# A helical minibinder for the bacterial UPF0178 protein NIES30_05630

This site asks a binder to meet several kinds of chemistry at once. A target helix displays nonpolar side chains among charged ones, acids lie close to arginines, and a neighbouring loop rich in glycine and proline offers exposed backbone. A side chain that suits one of these features may be ill suited to the next.

Target sequence: MQIWVDADACPNVIKEILFRAAKRVEMKTTLVANQELQIPGSPYIDAVLVRSGLDVADSYIVQHLQSGDLVITADIPLAAEAIEKGAYALNPRGEFYDRGNIRERLSMRNFLTELRSGGVETGGPPPFSQRDTAAFANQLDRFLTKHKK

Starting binder sequence: HHPPGMKWTPRELRIRIAHIMRLMRELVAEYRANGGRLSKSLAEKFRLAENAYRDFRRQLAAYQ

Folding the sequences together gives this model.
């Protein structure tokens, strides 16, 4: 089991939680981004720099993803691909995706995209908060406790 | 039985989410019928539905 991080849209505070967790539980964690990342020196933490482009980081993760891995992403299509491959998907706000909710989440995301492409300013997601950080840390810890050998 | 501080069970939250999804489909249909224009009234309904959806999803996630 390893952790894959879609790091391009991942808040820095969430990356710091992932770094501490990866070291604590000794779990391989690979951050994938189209920009150079600052990461701590650790045998458990790697970064992969991919070229800029639509879905390039997502394609890299899906290509290397294995059943039982954990994907950290806010991108619902990537989460859907991960679940199809028998992996887990957790967003930076501490919400797991699963087979029971992924189609509904895709439908909501597609609807919102259609309205926004029409030039409408929506309320959008709330600002990233300390509540979100705490929820992510708690859900990650529970997951790793359950699935770590 | 509810955990302290929680108003609804996961089952009740899923029912409410399903209702919001039906509402969103109706709003999309109205949006398309208007030639892809979003009136102030429709935009307000959309914002309310989106906010409710996010809130119910967040509450449901607390049970995970």
């Amino acid at each position: 089991m390893q952790i894959w991080v879609d790091a391009d849209a991942c808040p820095n505070v969430i990356k710091e939680i992932l770094f501490r967790a990866a070291k604590r539980v000794e779990m391989k964690t690979t951050l994938v981004a189209n920009q150079e990342l600052q990461i701590p020196g650790s045998p458990y933490i790697d970064a992969v720099l991919v070229r800029s482009g639509l879905d390039v980081a997502d394609s890299y993760i899906v290509q290397h993803l294995q059943s039982g891995d954990l994907v950290i992403t806010a991108d619902i299509p990537l989460a859907a691909e991960a679940i199809e491959k028998g992996a887990y998907a957790l967003n930076p706000r501490g919400e797991f995706y699963d087979r029971g909710n992924i189609r509904e989440r895709l439908s909501m995301r597609n609807f919102l995209t259609e309205l926004r492409s029409g030039g409408v300013e929506t309320g959008g997601p709330p600002p990233f908060s300390q509540r979100d950080t705490a929820a992510f840390a708690n859900q990650l810890d529970r997951f790793l406790t359950k699935h770590k050998k | 039985h509810h955990p302290p501080g929680m108003k609804w069970t996961p089952r009740e939250l899923r029912i409410r989410i399903a209702h919001i999804m039906r509402l969103m489909r109706e709003l999309v249909a109205e949006y398309r019928a208007n030639g892809g224009r979003l009136s102030k009234s429709l935009a307000e309904k959309f914002r309310l539905a989106e906010n409710a959806y996010r809130d119910f999803r967040r509450q449901l996630a607390a049970y995970q």

The binder has 64 residues and meets the target mainly through two helices. All structures and binding outcomes here are computed predictions, with no experimental measurements behind them. Each variant carries one replacement in the binder and is compared with the working design, the best one so far.

1. I17→A shortens a side chain on the binder's first helix that packs against target E104. The replacement seems to diminish predicted affinity greatly, and I17 is retained. The variant has no reliable modelled pose, so its contacts cannot be read. Alanine probably lacks the reach to cover the hydrocarbon stem of the glutamate, and it may also leave the binder's own helices less well packed.

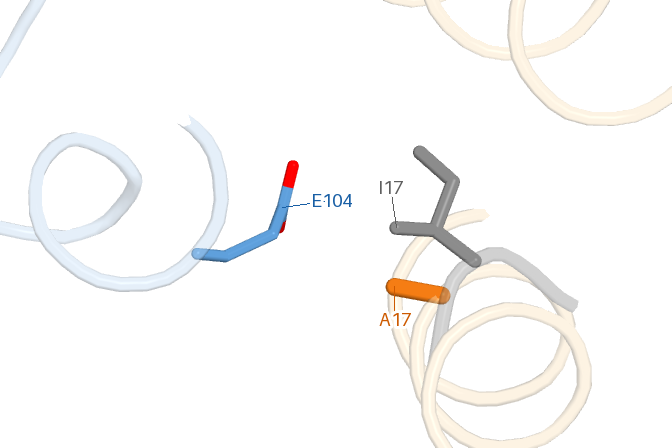
Binder I17→A beside target E104, overlaid on the working design's pose, with the old side chain gray, the new one orange and target residues blue. Each close-up shows one of several predicted models, with close polar atoms joined by dashes; some don't hold up in repeat predictions, and the text doesn't count them.

2. G5→D puts an acid in the loop near the binder's N terminus, where glycine makes no lasting contact with the target. Following the replacement, predicted binding is essentially unaltered, and G5 stays. Aspartate finds no steady partner either, which suggests that the position lies outside the interface.

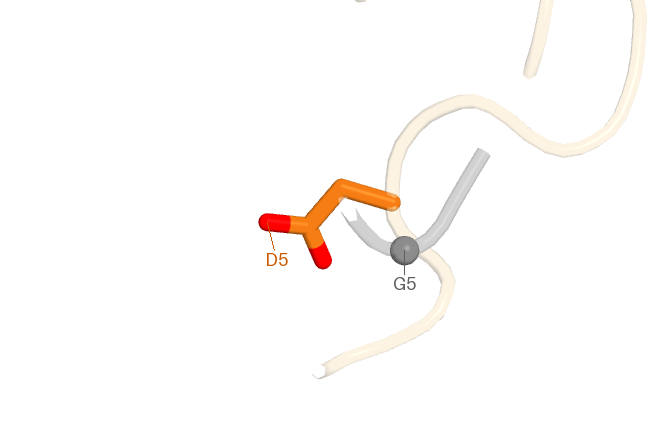
Binder G5→D, with no target residue near enough to be drawn.

3. R58→K changes a residue of the second helix that rests on target R131, close to the like charges of both R131 and R93. This charge-conserving replacement in the binder leaves predicted binding about as it is, and the working design keeps R58. Lysine forms a salt bridge with target D132, and a backbone hydrogen bond links it to E95. The new polar contacts may simply offset the lost packing.

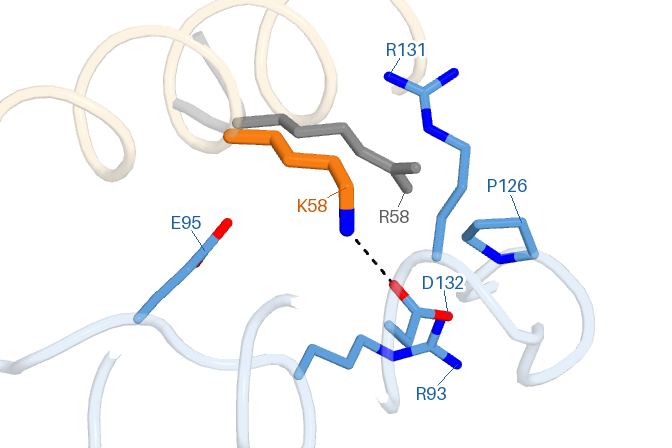
Binder R58→K among target R93, E95, P126, R131 and D132.

4. R54→Y replaces a second-helix arginine that lies on target G124 and P125, hydrogen-bonds to the G124 backbone and sits near the positive charge of R116. In short, much better binding is predicted, and the variant becomes the working design. Tyrosine gives up the hydrogen bond but spreads across target G124, P125 and P126. Elsewhere, binder Y31 reaches target V120, and binder R57 gains packing and a salt bridge with E95. An aromatic face is a natural partner for glycine and proline, and relief of the repulsion from R116 probably helps too.

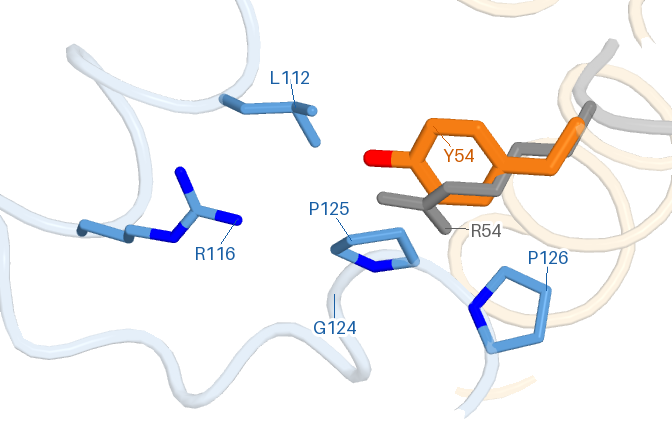
Binder R54→Y with target L112, R116 and the G124–P126 loop segment.

5. E50→R reverses a charge on the second helix, where glutamate packs on target L112 and G124 and hydrogen-bonds to the backbone of G123 and G124. Under this replacement, predicted affinity goes down, so E50 remains. Arginine still touches L112, lies against G123 and bonds to the T122 backbone instead. Although it finds partners, it brings a positive charge into the neighbourhood of target R116, a plausible source of the penalty.

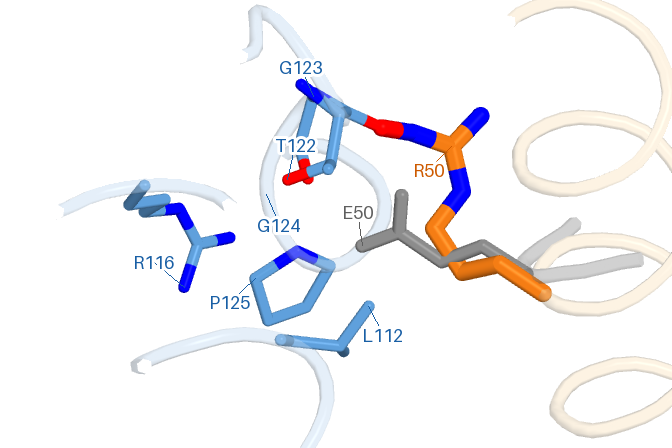
Binder E50→R near target L112, R116 and the T122–P125 loop segment.

6. M21→K introduces a charge on the first helix, where methionine packs against target E104, S107, M108 and F111. Built from the working design, the variant is predicted to be by far the weaker binder and is set aside. No dependable pose emerges. Lysine resembles methionine in length, but its ammonium group is costly to strip of water, and nearby E104 apparently cannot compensate for placing it against M108 and F111.

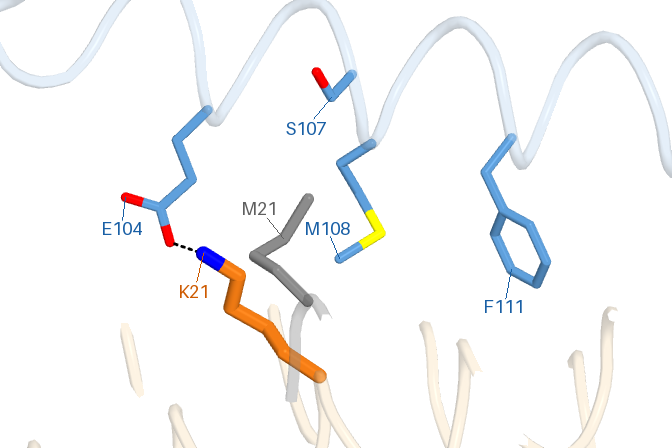
Binder M21→K with target E104, S107, M108 and F111.

7. I20→D places an acid at a first-helix position that only grazes target M108. The replacement seems to lower predicted affinity, and I20 is kept. Aspartate makes no steady target contact. Binder V28 and E50 pick up target L115 and T122, respectively, but binder I17 loses E104, and M21 loses S107 and F111. Isoleucine may therefore act indirectly, steadying the helix that presents its neighbours, a role for which a short, charged side chain is poorly suited.

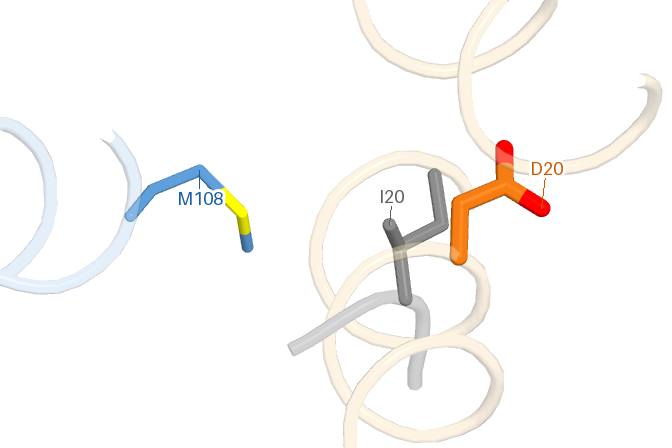
Binder I20→D near target M108.

8. R57→E reverses the charge of a second-helix residue that forms salt bridges with target E95 and E104 and packs on E95 and R105, despite sharing the charge of the latter. Following the replacement, predicted binding is sharply reduced, and R57 stays. The variant cannot be placed on the target with confidence. A carboxylate between two glutamates would turn attraction into repulsion, which any pairing with R105 seems unable to repay.

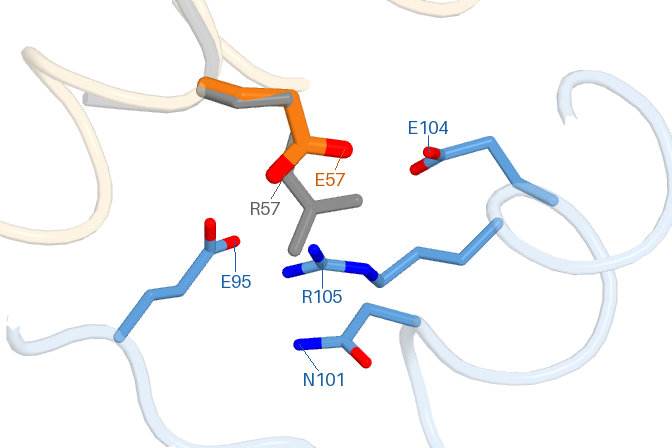
Binder R57→E, overlaid on the working design's pose, with target E95, N101, E104 and R105.

9. M24→Y alters a first-helix residue that packs on target M108 and F111. This aromatic replacement in the binder greatly weakens predicted binding and is not carried forward. The modelled pose is too uncertain to interpret. Methionine can bend to fit between nonpolar neighbours, whereas a rigid ring probably crowds them and may bury its hydroxyl without a partner.

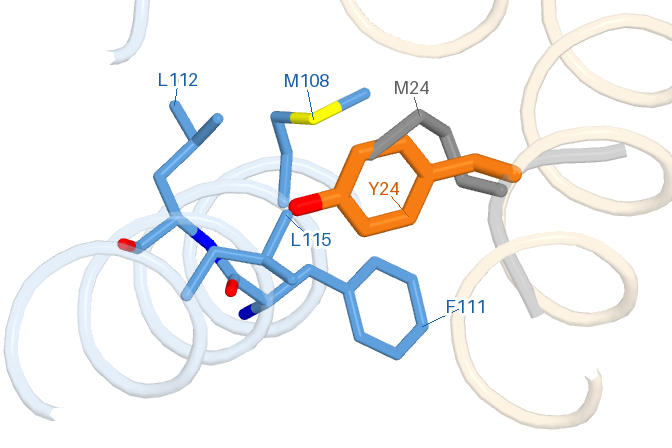
Binder M24→Y, overlaid on the working design's pose, with target M108, F111, L112 and L115.

10. R32→K exchanges one base for another on the first helix, where arginine forms a salt bridge with target E114. The likely result, by computation, is worse binding, so R32 is retained. Lysine preserves the bridge, and the only loss is the distant packing of binder R57 on target E95. These contacts explain little, though arginine's longer reach and broad guanidinium group may engage the carboxylate better.

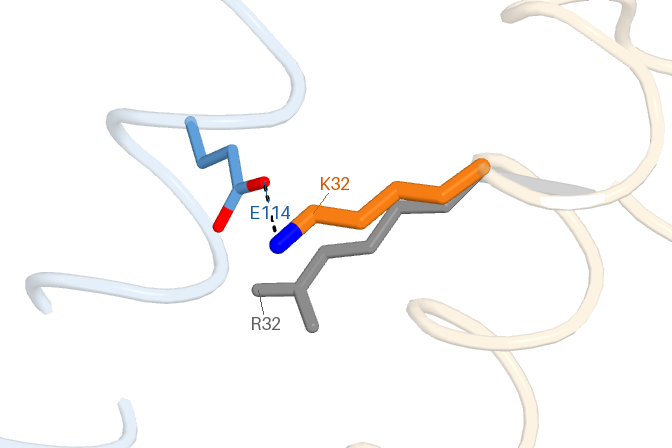
Binder R32→K opposite target E114.

11. M21→F offers a nonpolar ring in place of the methionine that touches target E104, S107, M108 and F111. With this replacement, predicted affinity falls, and M21 remains. Phenylalanine keeps the other partners but misses F111. Binder R25 also loses F111, and binder Y31 leaves L115, despite some new contacts around target L115, G118 and V120. Taken with the lysine variant, this suggests that the position needs a flexible shape as well as nonpolar character.

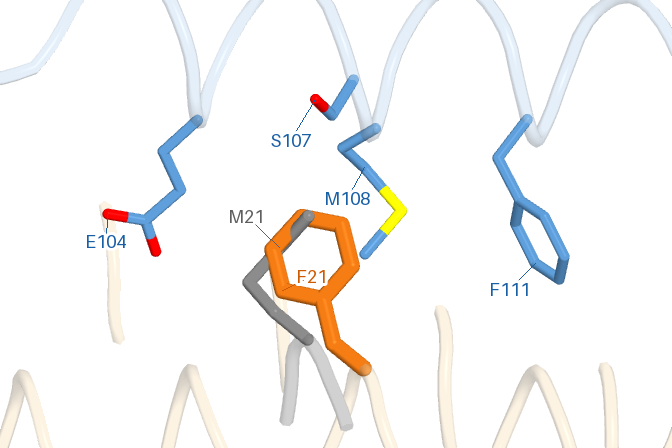
Binder M21→F with target E104, S107, M108 and F111.

12. R25→M removes the charge from a first-helix residue that packs on target F111. The resulting variant is predicted to bind more weakly than the working design, which keeps R25. Methionine still touches F111, while binder R57 loses its packing on target E95 and binder Q64 gains a backbone hydrogen bond to Q139. The contacts give no clear cause. One possibility is that arginine offers the phenyl ring a cation–π attraction that methionine cannot.

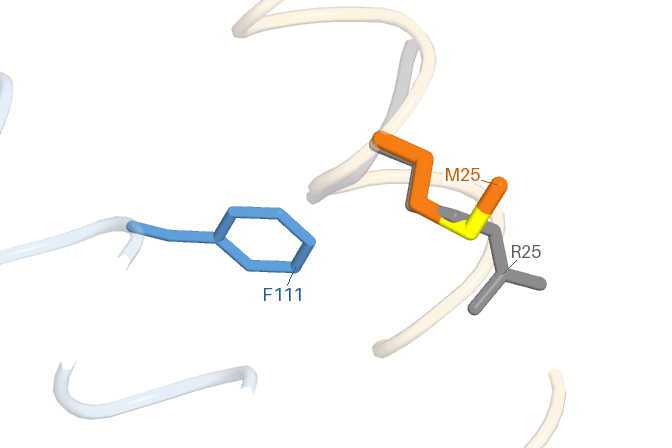
Binder R25→M beside target F111.

13. Y54→T substitutes a small, branched side chain for the ring that covers target G124, P125 and P126. The replacement seems to diminish predicted affinity, and Y54 stays. Threonine merely brushes P126. Binder E50 also loses its hydrogen bond to the G124 backbone, and binder Y31 and R58 part from target V120 and R131. Since threonine is neutral too, tyrosine's advantage probably involves covering the loop as well as removing a charge.

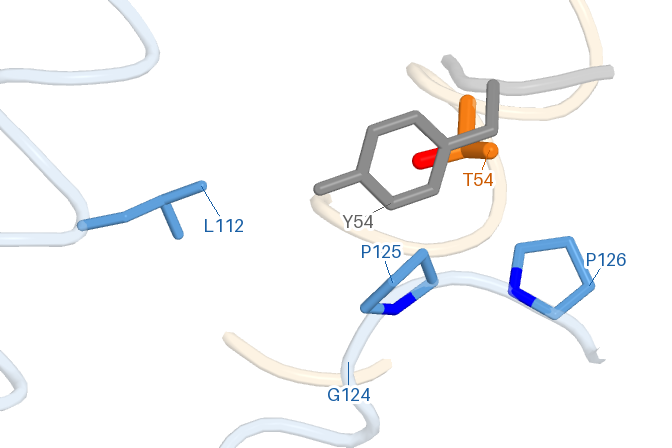
Binder Y54→T with target L112, G124, P125 and P126.

14. R57→M keeps a long side chain but neutralizes the residue that bridges target E95 and E104 and rests on R105. Following the replacement, predicted binding is greatly reduced, and the variant is discarded. Methionine touches only R105. Target E104 also loses its packing with binder I17 and Y53 and its hydrogen bond to Y53. Both neutralization and reversal are costly, so the positive charge appears to organize this part of the interface.

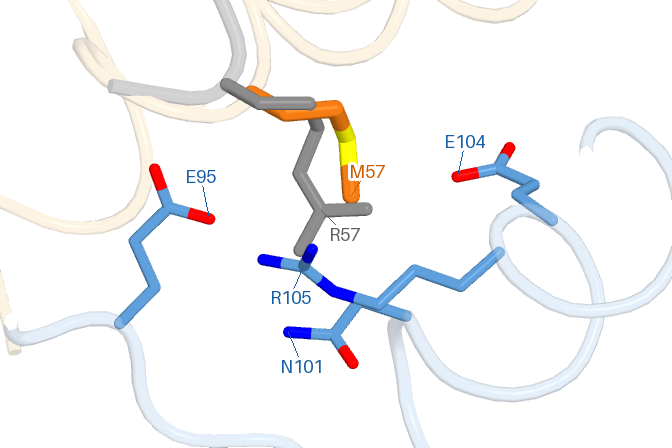
Binder R57→M among target E95, N101, E104 and R105.

15. E50→I removes the acid that packs on target L112 and G124 and hydrogen-bonds to the G123 and G124 backbone. This nonpolar replacement in the binder strengthens predicted binding and enters the working design. Isoleucine packs on L112 and T122. Binder Y54 gains L112 while releasing P126, and binder Q64 adds a backbone hydrogen bond to Q139. Glutamate and arginine both make hydrogen bonds here, yet both fare worse than isoleucine, which suggests that covering L112 without burying a charge is worth more.

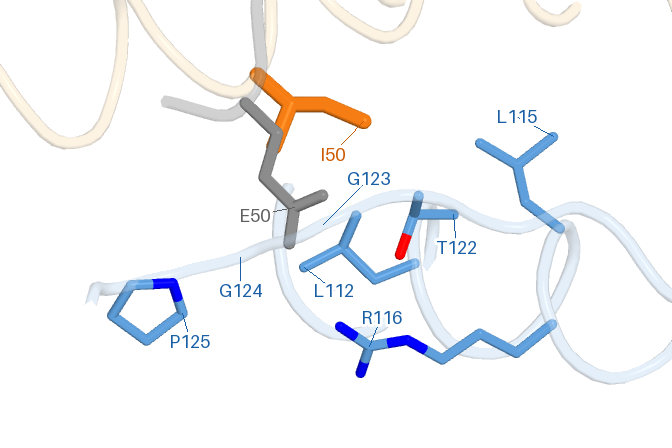
Binder E50→I with target L112, L115, R116 and the T122–P125 loop segment.

16. A61→G deletes a methyl group that rests on target E95, near the end of the second helix. In brief, worse binding is expected, and A61 is kept. Glycine hardly touches E95. Binder R57 leaves that residue for a salt bridge with E104, and binder Q64 no longer packs on target F96. Glycine probably both removes a small supporting contact and loosens the end of the helix.

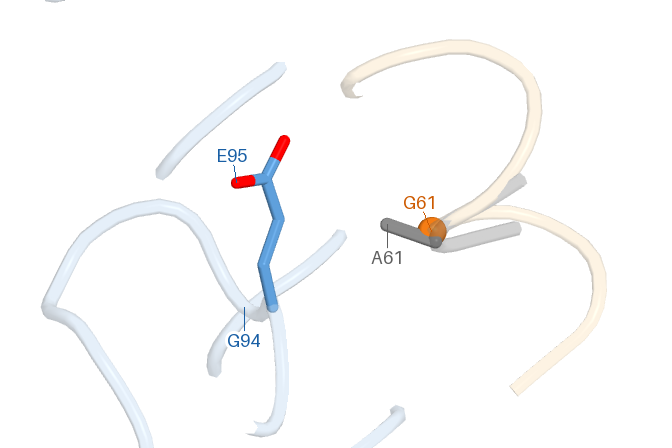
Binder A61→G beside target G94 and E95.

17. R32→N puts a short, neutral amide in place of the arginine paired with target E114. Under this replacement, predicted affinity drops steeply, and R32 remains. No trustworthy pose is obtained. Asparagine has neither the charge nor the length for the salt bridge. The smaller loss with lysine fits the view that charge matters most here, with arginine supplying the better geometry.

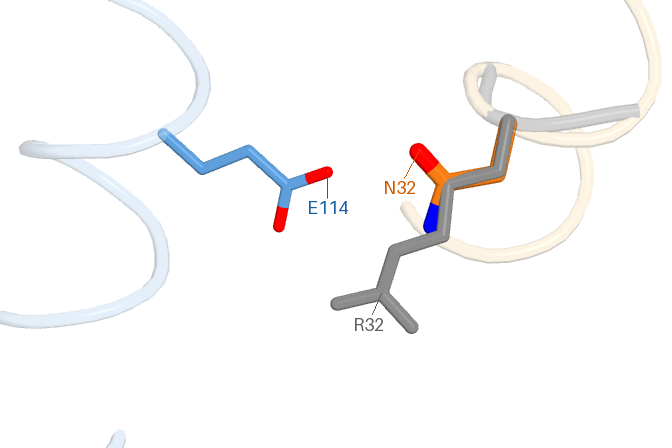
Binder R32→N opposite target E114, overlaid on the working design's pose.

18. F46→T shrinks a second-helix residue that packs on target L115. Made from the working design, this variant is predicted to be the stronger binder and is adopted. Threonine only skims L115 and T122, but binder V28 now packs on L115, and binder Y31 gains packing and a backbone hydrogen bond with E114. Binder M24 loses M108, and Q64 loses its bond to Q139. The benefit is probably indirect, with removal of the ring letting the first helix settle against this end of the site.

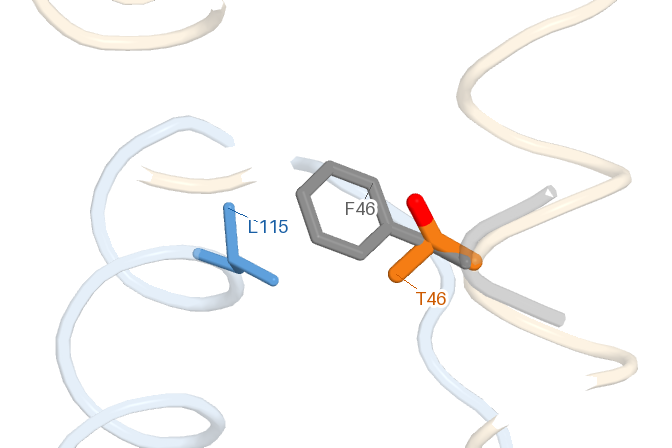
Binder F46→T near target L115.

The best design overall carries F46→T/E50→I/R54→Y. It is predicted to bind far better than the starting design, and its interface is modelled with confidence.

Final binder sequence: HHPPGMKWTPRELRIRIAHIMRLMRELVAEYRANGGRLSKSLAEKTRLAINAYYDFRRQLAAYQ

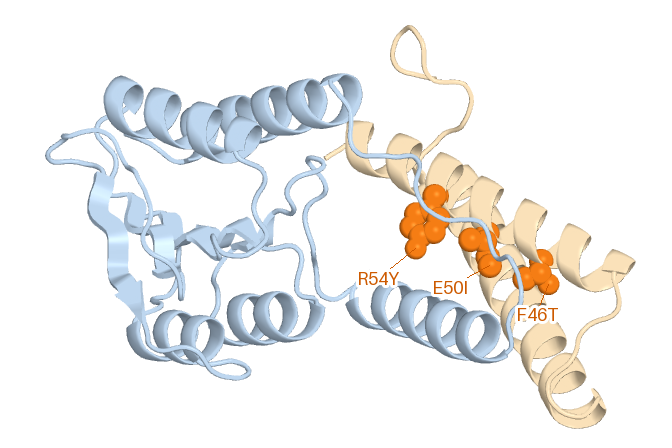
The final complex, with the target pale blue, the binder pale orange and the side chains that differ from the start shown as orange spheres.

The predictions favor a binder with a well-fitted nonpolar centre and selected positive charges around it. Along the target helix from E104 to F111, they prefer isoleucine at binder position 17 and flexible methionines at 21 and 24, with I20 in apparent support and R25 against F111. Toward target L112 and the T122–P125 loop, they favor a branched nonpolar residue at 50 and an aromatic ring at 54, while the smaller threonine does better than phenylalanine at 46.

The preferred charges are arginine at binder position 57, facing target E95 and E104, and arginine at 32, facing E114. Binder Y31 and Y53 add packing and hydrogen bonds in the final model, although neither is tested by replacement. Position 58 accepts either base, and position 5 tolerates an acid.

The predictions advise against a charge at binder position 20 or 21, rigid rings at 21 or 24, and arginine near target R116. They also disfavor trimming positions 17, 54 or 61, and above all giving up the positive charge at 32 or 57.